User: A helical binder has to cover exposed greasy side chains while satisfying the charges and backbone groups around them. How does an 81-residue minibinder manage that on the Kazal-like domain-containing protein of Arctia plantaginis?

Target: MAFTYGILLLVVAQMSTAFAHPPCACTRNFQPVCGSDAQTYNNKCLLDCASSQSETKITVYKDVSCESLRIPDSCICNAIHLPVCGNDGKTYSNECDLNCNKERFNKLLVVEHSGPCQSQ

Starting binder: MPDEFMEDDIREMIRQVREMKDQMGGEAKEIFEQVENLQRQLERIRRRRRKKGDTEETYEMEEELLEQIFEYLIIIMFLLN

Modelled complex:
Amino acid sequence: MAFTYGILLLVVAQMSTAFAHPPCACTRNFQPVCGSDAQTYNNKCLLDCASSQSETKITVYKDVSCESLRIPDSCICNAIHLPVCGNDGKTYSNECDLNCNKERFNKLLVVEHSGPCQSQ
Amino acid sequence: MPDEFMEDDIREMIRQVREMKDQMGGEAKEIFEQVENLQRQLERIRRRRRKKGDTEETYEMEEELLEQIFEYLIIIMFLLN
């Protein structure tokens, strides 16, 4: 009898340790934003409220949810080996591979010269 | 001074993500390798600016690289959550 009450009290006590920070008083509009903390907020007001309660300032990164940020899919390139050197200092197997990396990861990427970045 | 604020955020994000490198799945790991490549390209541009002086083109390239790095770090942090 007594042991079961002790266990129940411990479980209840653990559940009641939630912190009582004031909730944000924001409108219900749904215009999601992605914060600089990689969290999606239902609107900018909620982001601003979280920022005011945080030691680290949170800014709007983009006016979309974080889930909508995506890397473009991989490309299909032929297997022909005609290496090029990118302006990032990296050798690509062919210009298609370089353009795929440009589209996916590095918008500034261009062919610097034909052939590998180093003659080796 | 908006560039200074963003770059401080980028440094902290890279520190956090690097500490989690062994926990990354394939997609997050691939993106982080690209972040490291972008950091190297950024240093090449900054070195060129110190030697040859600033141009509007090199300044714009630096800002674009920082924005790309920041976006990819946001994506990595989301994938790891």

Advisor: Its second and third helices supply most of the starting contacts. All structures and binding effects here are computed predictions, not measurements. Substitutions are always in the binder, and each mutant is compared with the reference, the best design so far.

User: Binder I31 touches target I71, E64 meets target L108, and Q68 hydrogen-bonds to the target's K107 backbone. What does I31->P + E64->S + Q68->H do to binding?

Advisor: It is predicted to impair binding severely. No reliable bound arrangement emerges. Proline may disrupt helix 2, though the three effects cannot be separated.

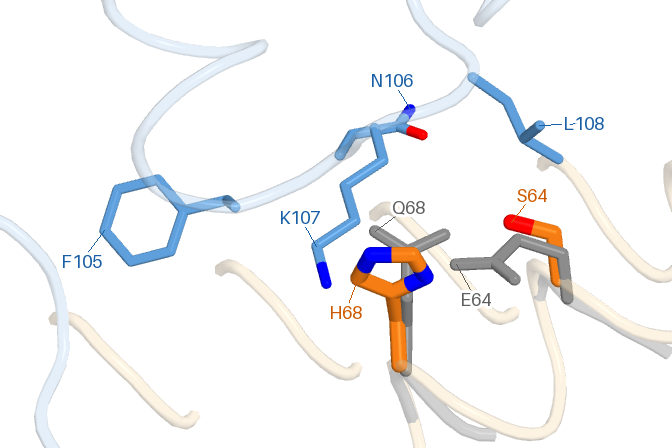
Q68->H and E64->S, overlaid on the reference pose near target N106, K107 and L108, with old side chains gray, new ones orange and target residues blue. Each close-up shows one of several predicted models, with close polar atoms joined by dashes; the discussion ignores those that don't recur across predictions.

User: Binder Q34 rests on target F105, while Q41 touches target D88 and hydrogen-bonds to N106. Which binds more tightly, Q34->H + Q41->M or the reference?

Advisor: Neither; the predictions look equivalent, so the reference stays. H34 keeps the F105 contact, while M41 only grazes the target. Binder E30 also loses its salt bridge to target R104, suggesting that neither polar link is essential.

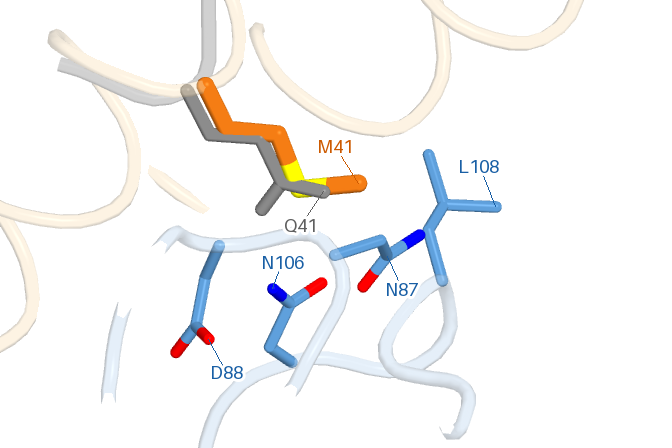
Q41->M beside target N87, D88, N106 and L108.

User: Binder M13 brushes target S36. E71 bonds with target Y61 and K62, and Y72 covers target I71 and F105 while hydrogen-bonding to the backbone there. How does M13->N + E71->W + Y72->I affect binding strength?

Advisor: Predicted strength falls sharply, and the binder's placement becomes uncertain. Tryptophan cannot form the salt bridge to K62, a plausible cause, though either other substitution may contribute.

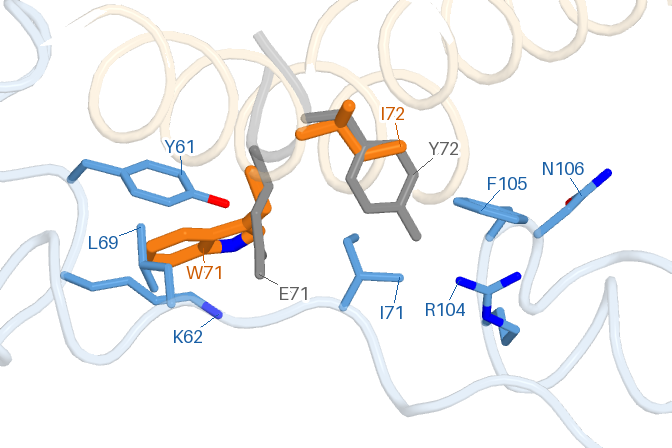
Y72->I and E71->W, overlaid on the reference pose near target Y61, K62, I71 and F105.

User: Binder F78 lies against target E67, M13 skims target S36, and I45 has no lasting contact. What does M13->L + I45->L + F78->R do?

Advisor: It enhances predicted binding and becomes the reference. R78 forms a salt bridge with E67 and hydrogen-bonds to the target's A38 backbone, while neither leucine holds a contact. Arginine probably suits this acidic spot better than phenylalanine, although the leucines could help the helices.

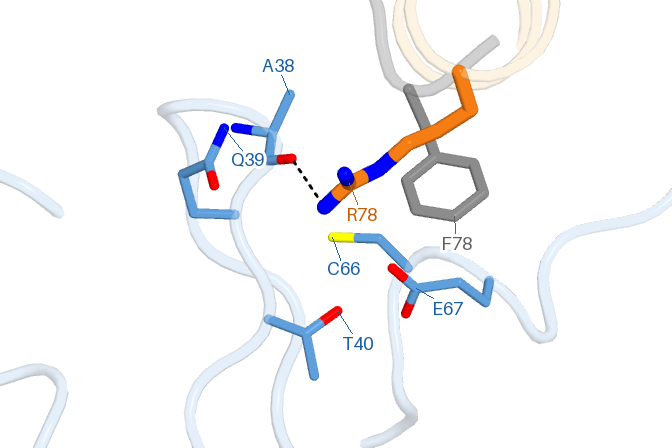
F78->R near target A38 and E67.

User: Binder E30 pairs with target R104, and E71 with target K62. Which is favored, E30->D + E71->K or the reference?

Advisor: The reference is predicted to bind more tightly. The mutant has no dependable docking geometry. Lysine facing K62 likely turns attraction into repulsion, and the shorter D30 may matter too.

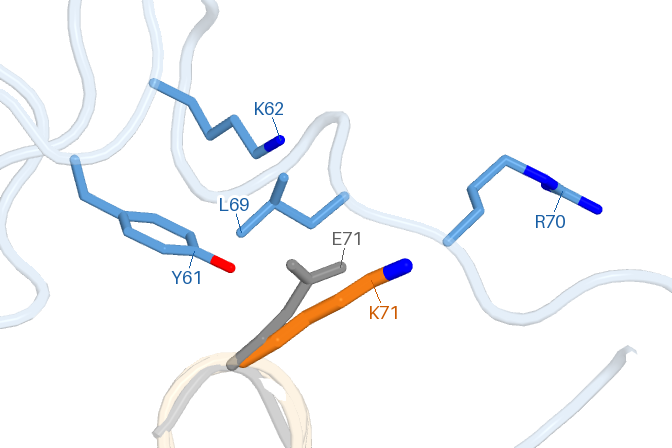
E71->K near target Y61 and K62.

User: Binder E12 has no regular partner, and F70 sits against target S36 and Y61. What is the impact of E12->R + F70->M?

Advisor: Predicted binding strength rises greatly, making this the reference. R12 reaches target T56, and M70 keeps both neighbors. The added helix 1 contact may help, or flexible methionine may fit better than a rigid ring.

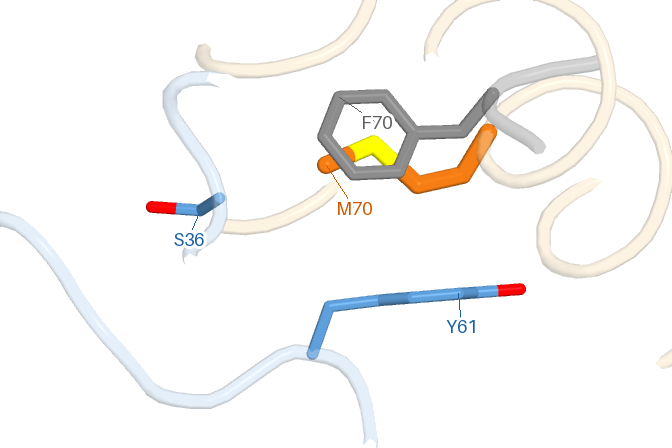
F70->M against target S36 and Y61.

User: Binder Q41 still meets target D88 and N106, and E71 bonds with target Y61 and K62. What does Q41->M + E71->D do?

Advisor: It improves binding in the model and is carried forward. M41 lies against target D88 and L108, and D71 keeps both bonds. Binder R78 gains a hydrogen bond to the target's L69 backbone, while E30 loses its salt bridge. The shorter acid may seat helix 3 better, but methionine's nonpolar contact could also contribute.

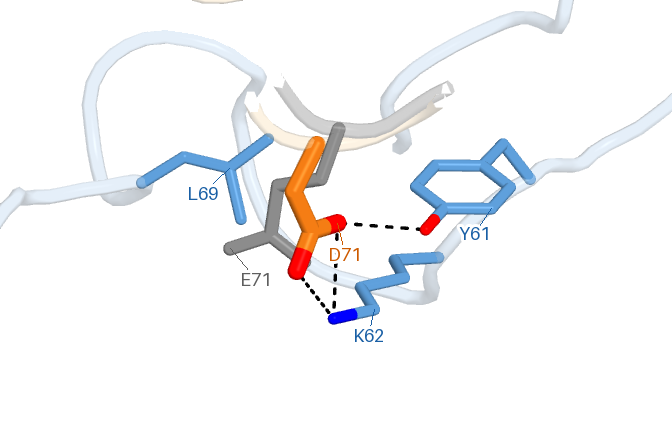
E71->D beside target Y61, K62 and L69.

User: Binder R48 has no stable contact, and N81 grazes target Q39. How does R48->K + N81->Q compare with the reference?

Advisor: Their predicted binding is similar, and the reference stands. K48 stays unengaged and Q81 remains marginal, as might be expected of conservative changes at the periphery.

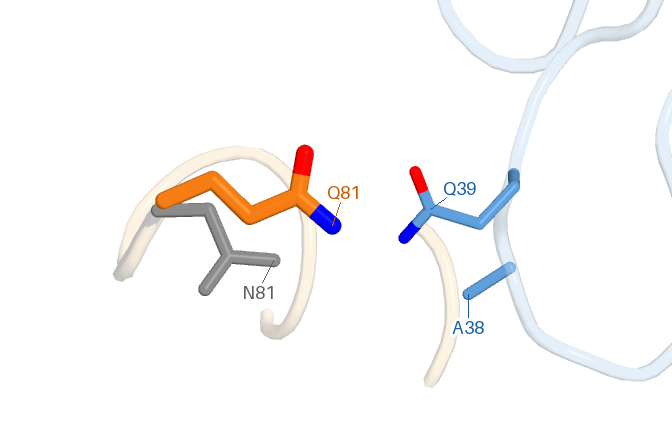
N81->Q near target A38 and Q39.

User: Binder F5 has no settled partner, L38 touches target N106, and L65 meets target L108. Y72 covers target I71 and F105, with hydrogen bonds to the R104 and F105 backbone. What is the effect of F5->E + L38->N + L65->M + Y72->L?

Advisor: Predicted strength increases, and this becomes the reference. E5 forms a salt bridge with target K57, N38 hydrogen-bonds to the F105 backbone, and M65 keeps L108. L72 retains the nonpolar contacts without tyrosine's hydrogen bonds. N38 may compensate for those, but no single substitution can take the credit.

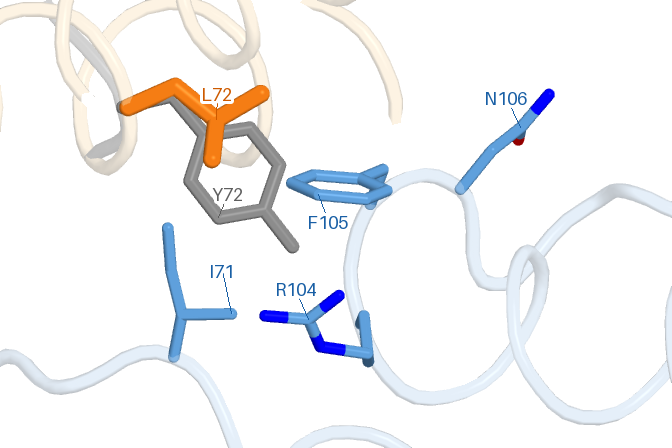
Y72->L beside target I71, R104 and F105.

User: Binder D9 touches target S36, M65 meets target L108, D71 bonds with target Y61 and K62, and N81 brushes target Q39. What does D9->R + M65->W + D71->E + N81->Y do?

Advisor: It greatly weakens predicted binding. R9 adds hydrogen bonds to target T59 and the K57 backbone, W65 and E71 keep their partners, and Y81 disengages. However, binder M6, L13 and M70 lose contact with target Y61, A38 and S36, respectively. Larger side chains may shift the helices, though the contacts do not single out a cause.

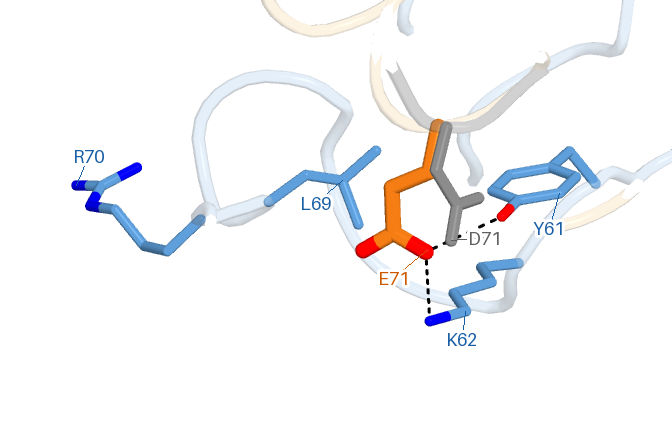
D71->E near target Y61, K62 and L69.

User: Binder M1 makes no consistent contact, and E64 leans on target L108. Which binds better, M1->S + E64->I or the reference?

Advisor: Neither has a predicted edge, so nothing is adopted. S1 stays free and I64 still meets L108. Extra hydrophobicity here apparently offers little.

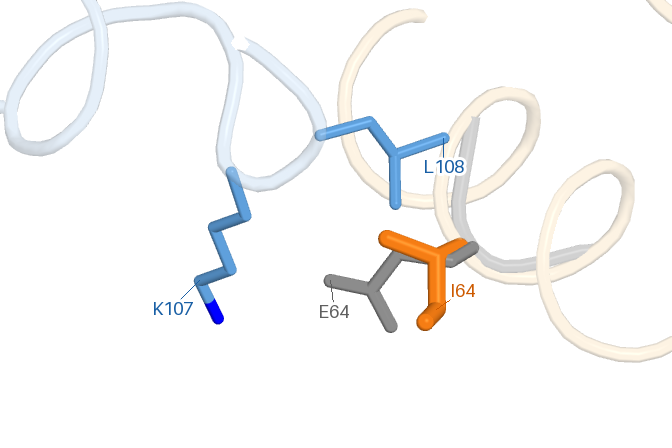
E64->I beside target K107 and L108.

User: Binder Q34 lies on target F105, and D54 sits in a loop without a target partner. How does Q34->H + D54->P affect strength?

Advisor: Computed strength is essentially unaffected, and the reference remains. H34 again preserves the F105 contact, and the loop seems to tolerate P54, which stays clear of the target.

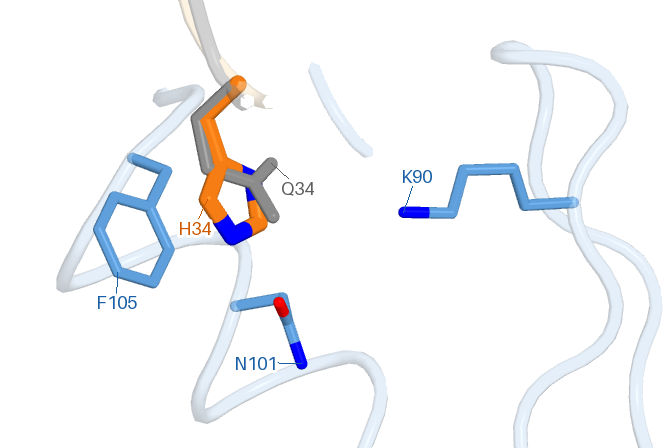
Q34->H near target K90, N101 and F105.

User: Binder D9 contacts target S36, while D71 engages target Y61, K62 and L69. What does D9->E + D71->S do?

Advisor: It is expected to impair binding badly. E9 adds a hydrogen bond to target T59, but S71 retains only a backbone-mediated hydrogen bond with Y61. Losing the K62 salt bridge is the likely problem, consistent with the other mutants lacking an acid here, although none isolates it.

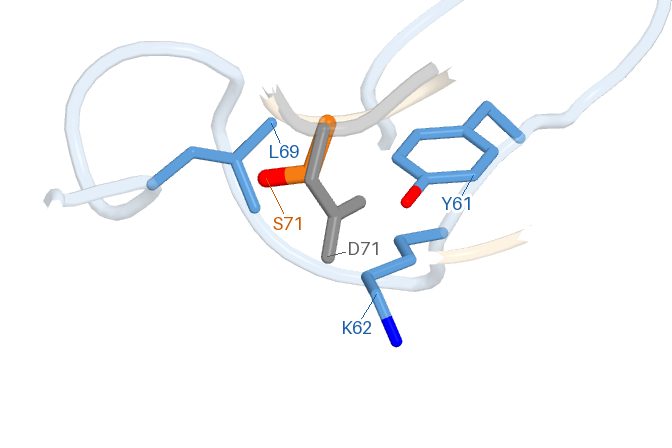
D71->S near target Y61, K62 and L69.

User: Binder E5 pairs with target K57, E64 touches target L108, and L72 covers target I71 and F105. Does E5->D + E64->F + L72->N or the reference bind more tightly?

Advisor: The reference does, by a wide predicted margin. D5 loses the salt bridge and N72 hardly reaches its neighbors, while F64 meets target K107 and L108. Aspartate is probably too short, and asparagine too polar for that greasy patch.

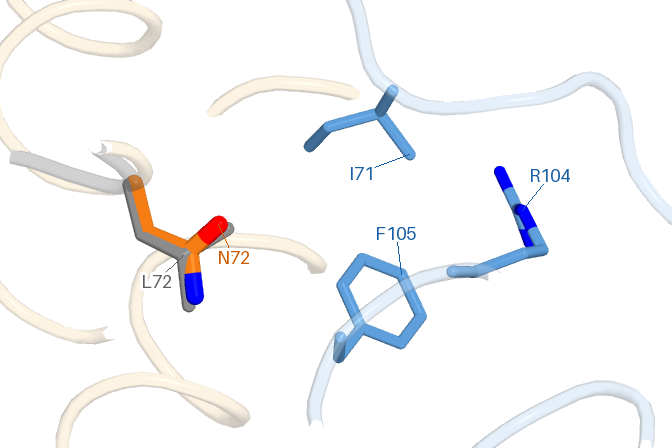
L72->N beside target I71, R104 and F105.

User: Binder D9 sits against target S36, and M65 against target L108. What is the impact of D9->A + M65->L?

Advisor: Predicted strength is about the same, so the reference holds. Both contacts survive, suggesting that position 9 needs no charge and position 65 accepts either nonpolar chain.

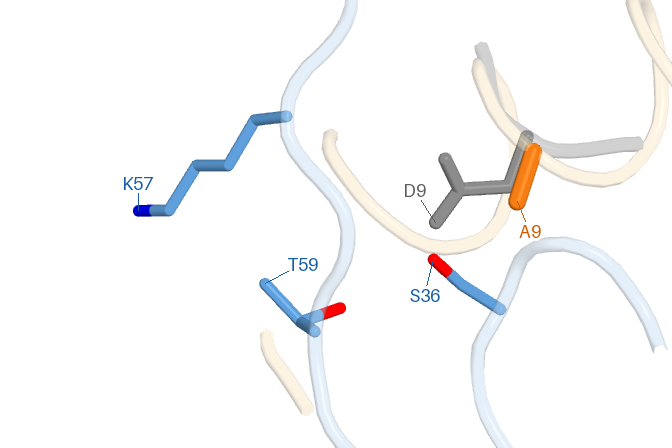
D9->A near target S36, K57 and T59.

User: Binder E5 pairs with target K57, E30 skims target R104 and F105, I31 touches target I71, and M41 meets target D88 and L108. What does E5->I + E30->P + I31->T + M41->F do?

Advisor: It sharply impairs predicted binding, leaving no trustworthy model of the complex. Proline may distort helix 2 and isoleucine cannot pair with K57, but the individual effects remain unresolved.

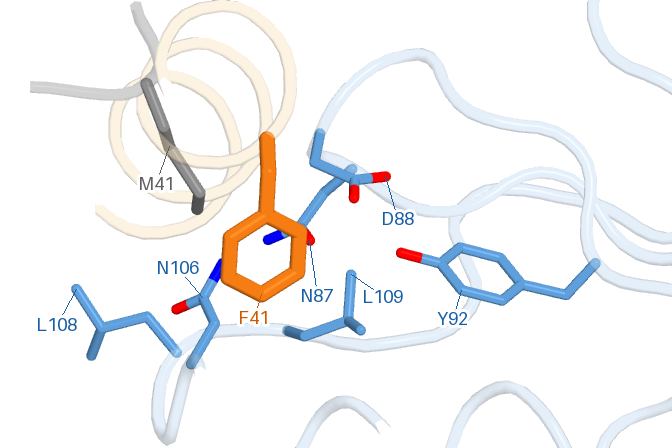
M41->F, overlaid on the reference pose near target D88, N106 and L108.

User: Which design comes out best overall, and what does this target want?

Advisor: The reference established by F5->E + L38->N + L65->M + Y72->L, which inherits the earlier accepted substitutions. It is predicted to bind far better than the start, with a confidently modelled interface.

Final binder: MPDEEMEDDIRRLIRQVREMKDQMGGEAKEIFEQVENNQRMLERLRRRRRKKGDTEETYEMEEEMLEQIMDLLIIIMRLLN

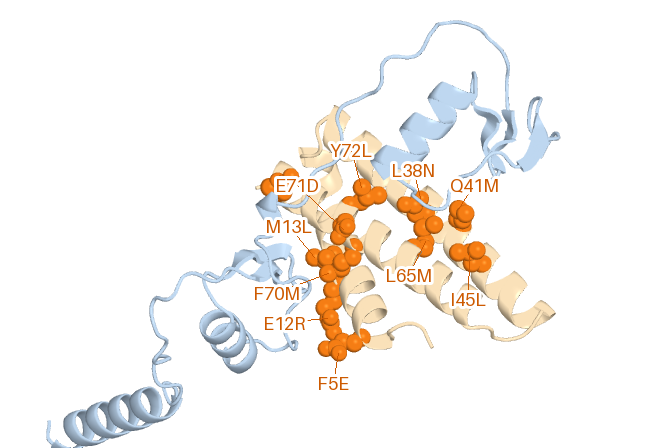
The whole final complex, with the target pale blue, the binder pale orange and side chains that differ from the start as orange spheres.

Advisor: The predictions favor helix 3 as the main anchor. It carries an acid at 71, aspartate in the best design, for target Y61 and K62, and arginine at 78 for the backbone around target E67. Nonpolar binder residues supply the packing: M70 against target S36 and Y61, I74 and I75 around target L69, I31 and L72 on target I71, and M41 with methionine or leucine at 65 on target L108.

Around these, binder E5 pairs with target K57, R12 reaches target T56, and N38 and Q68 hydrogen-bond to the target backbone. Binder positions 34, 48 and 54 tolerate the changes tried.

The predictions argue against proline in helix 2, losing the acid at 71, a small polar residue at 72, and enlarging several interface side chains together. Because the substitutions came in groups, these preferences remain inferences.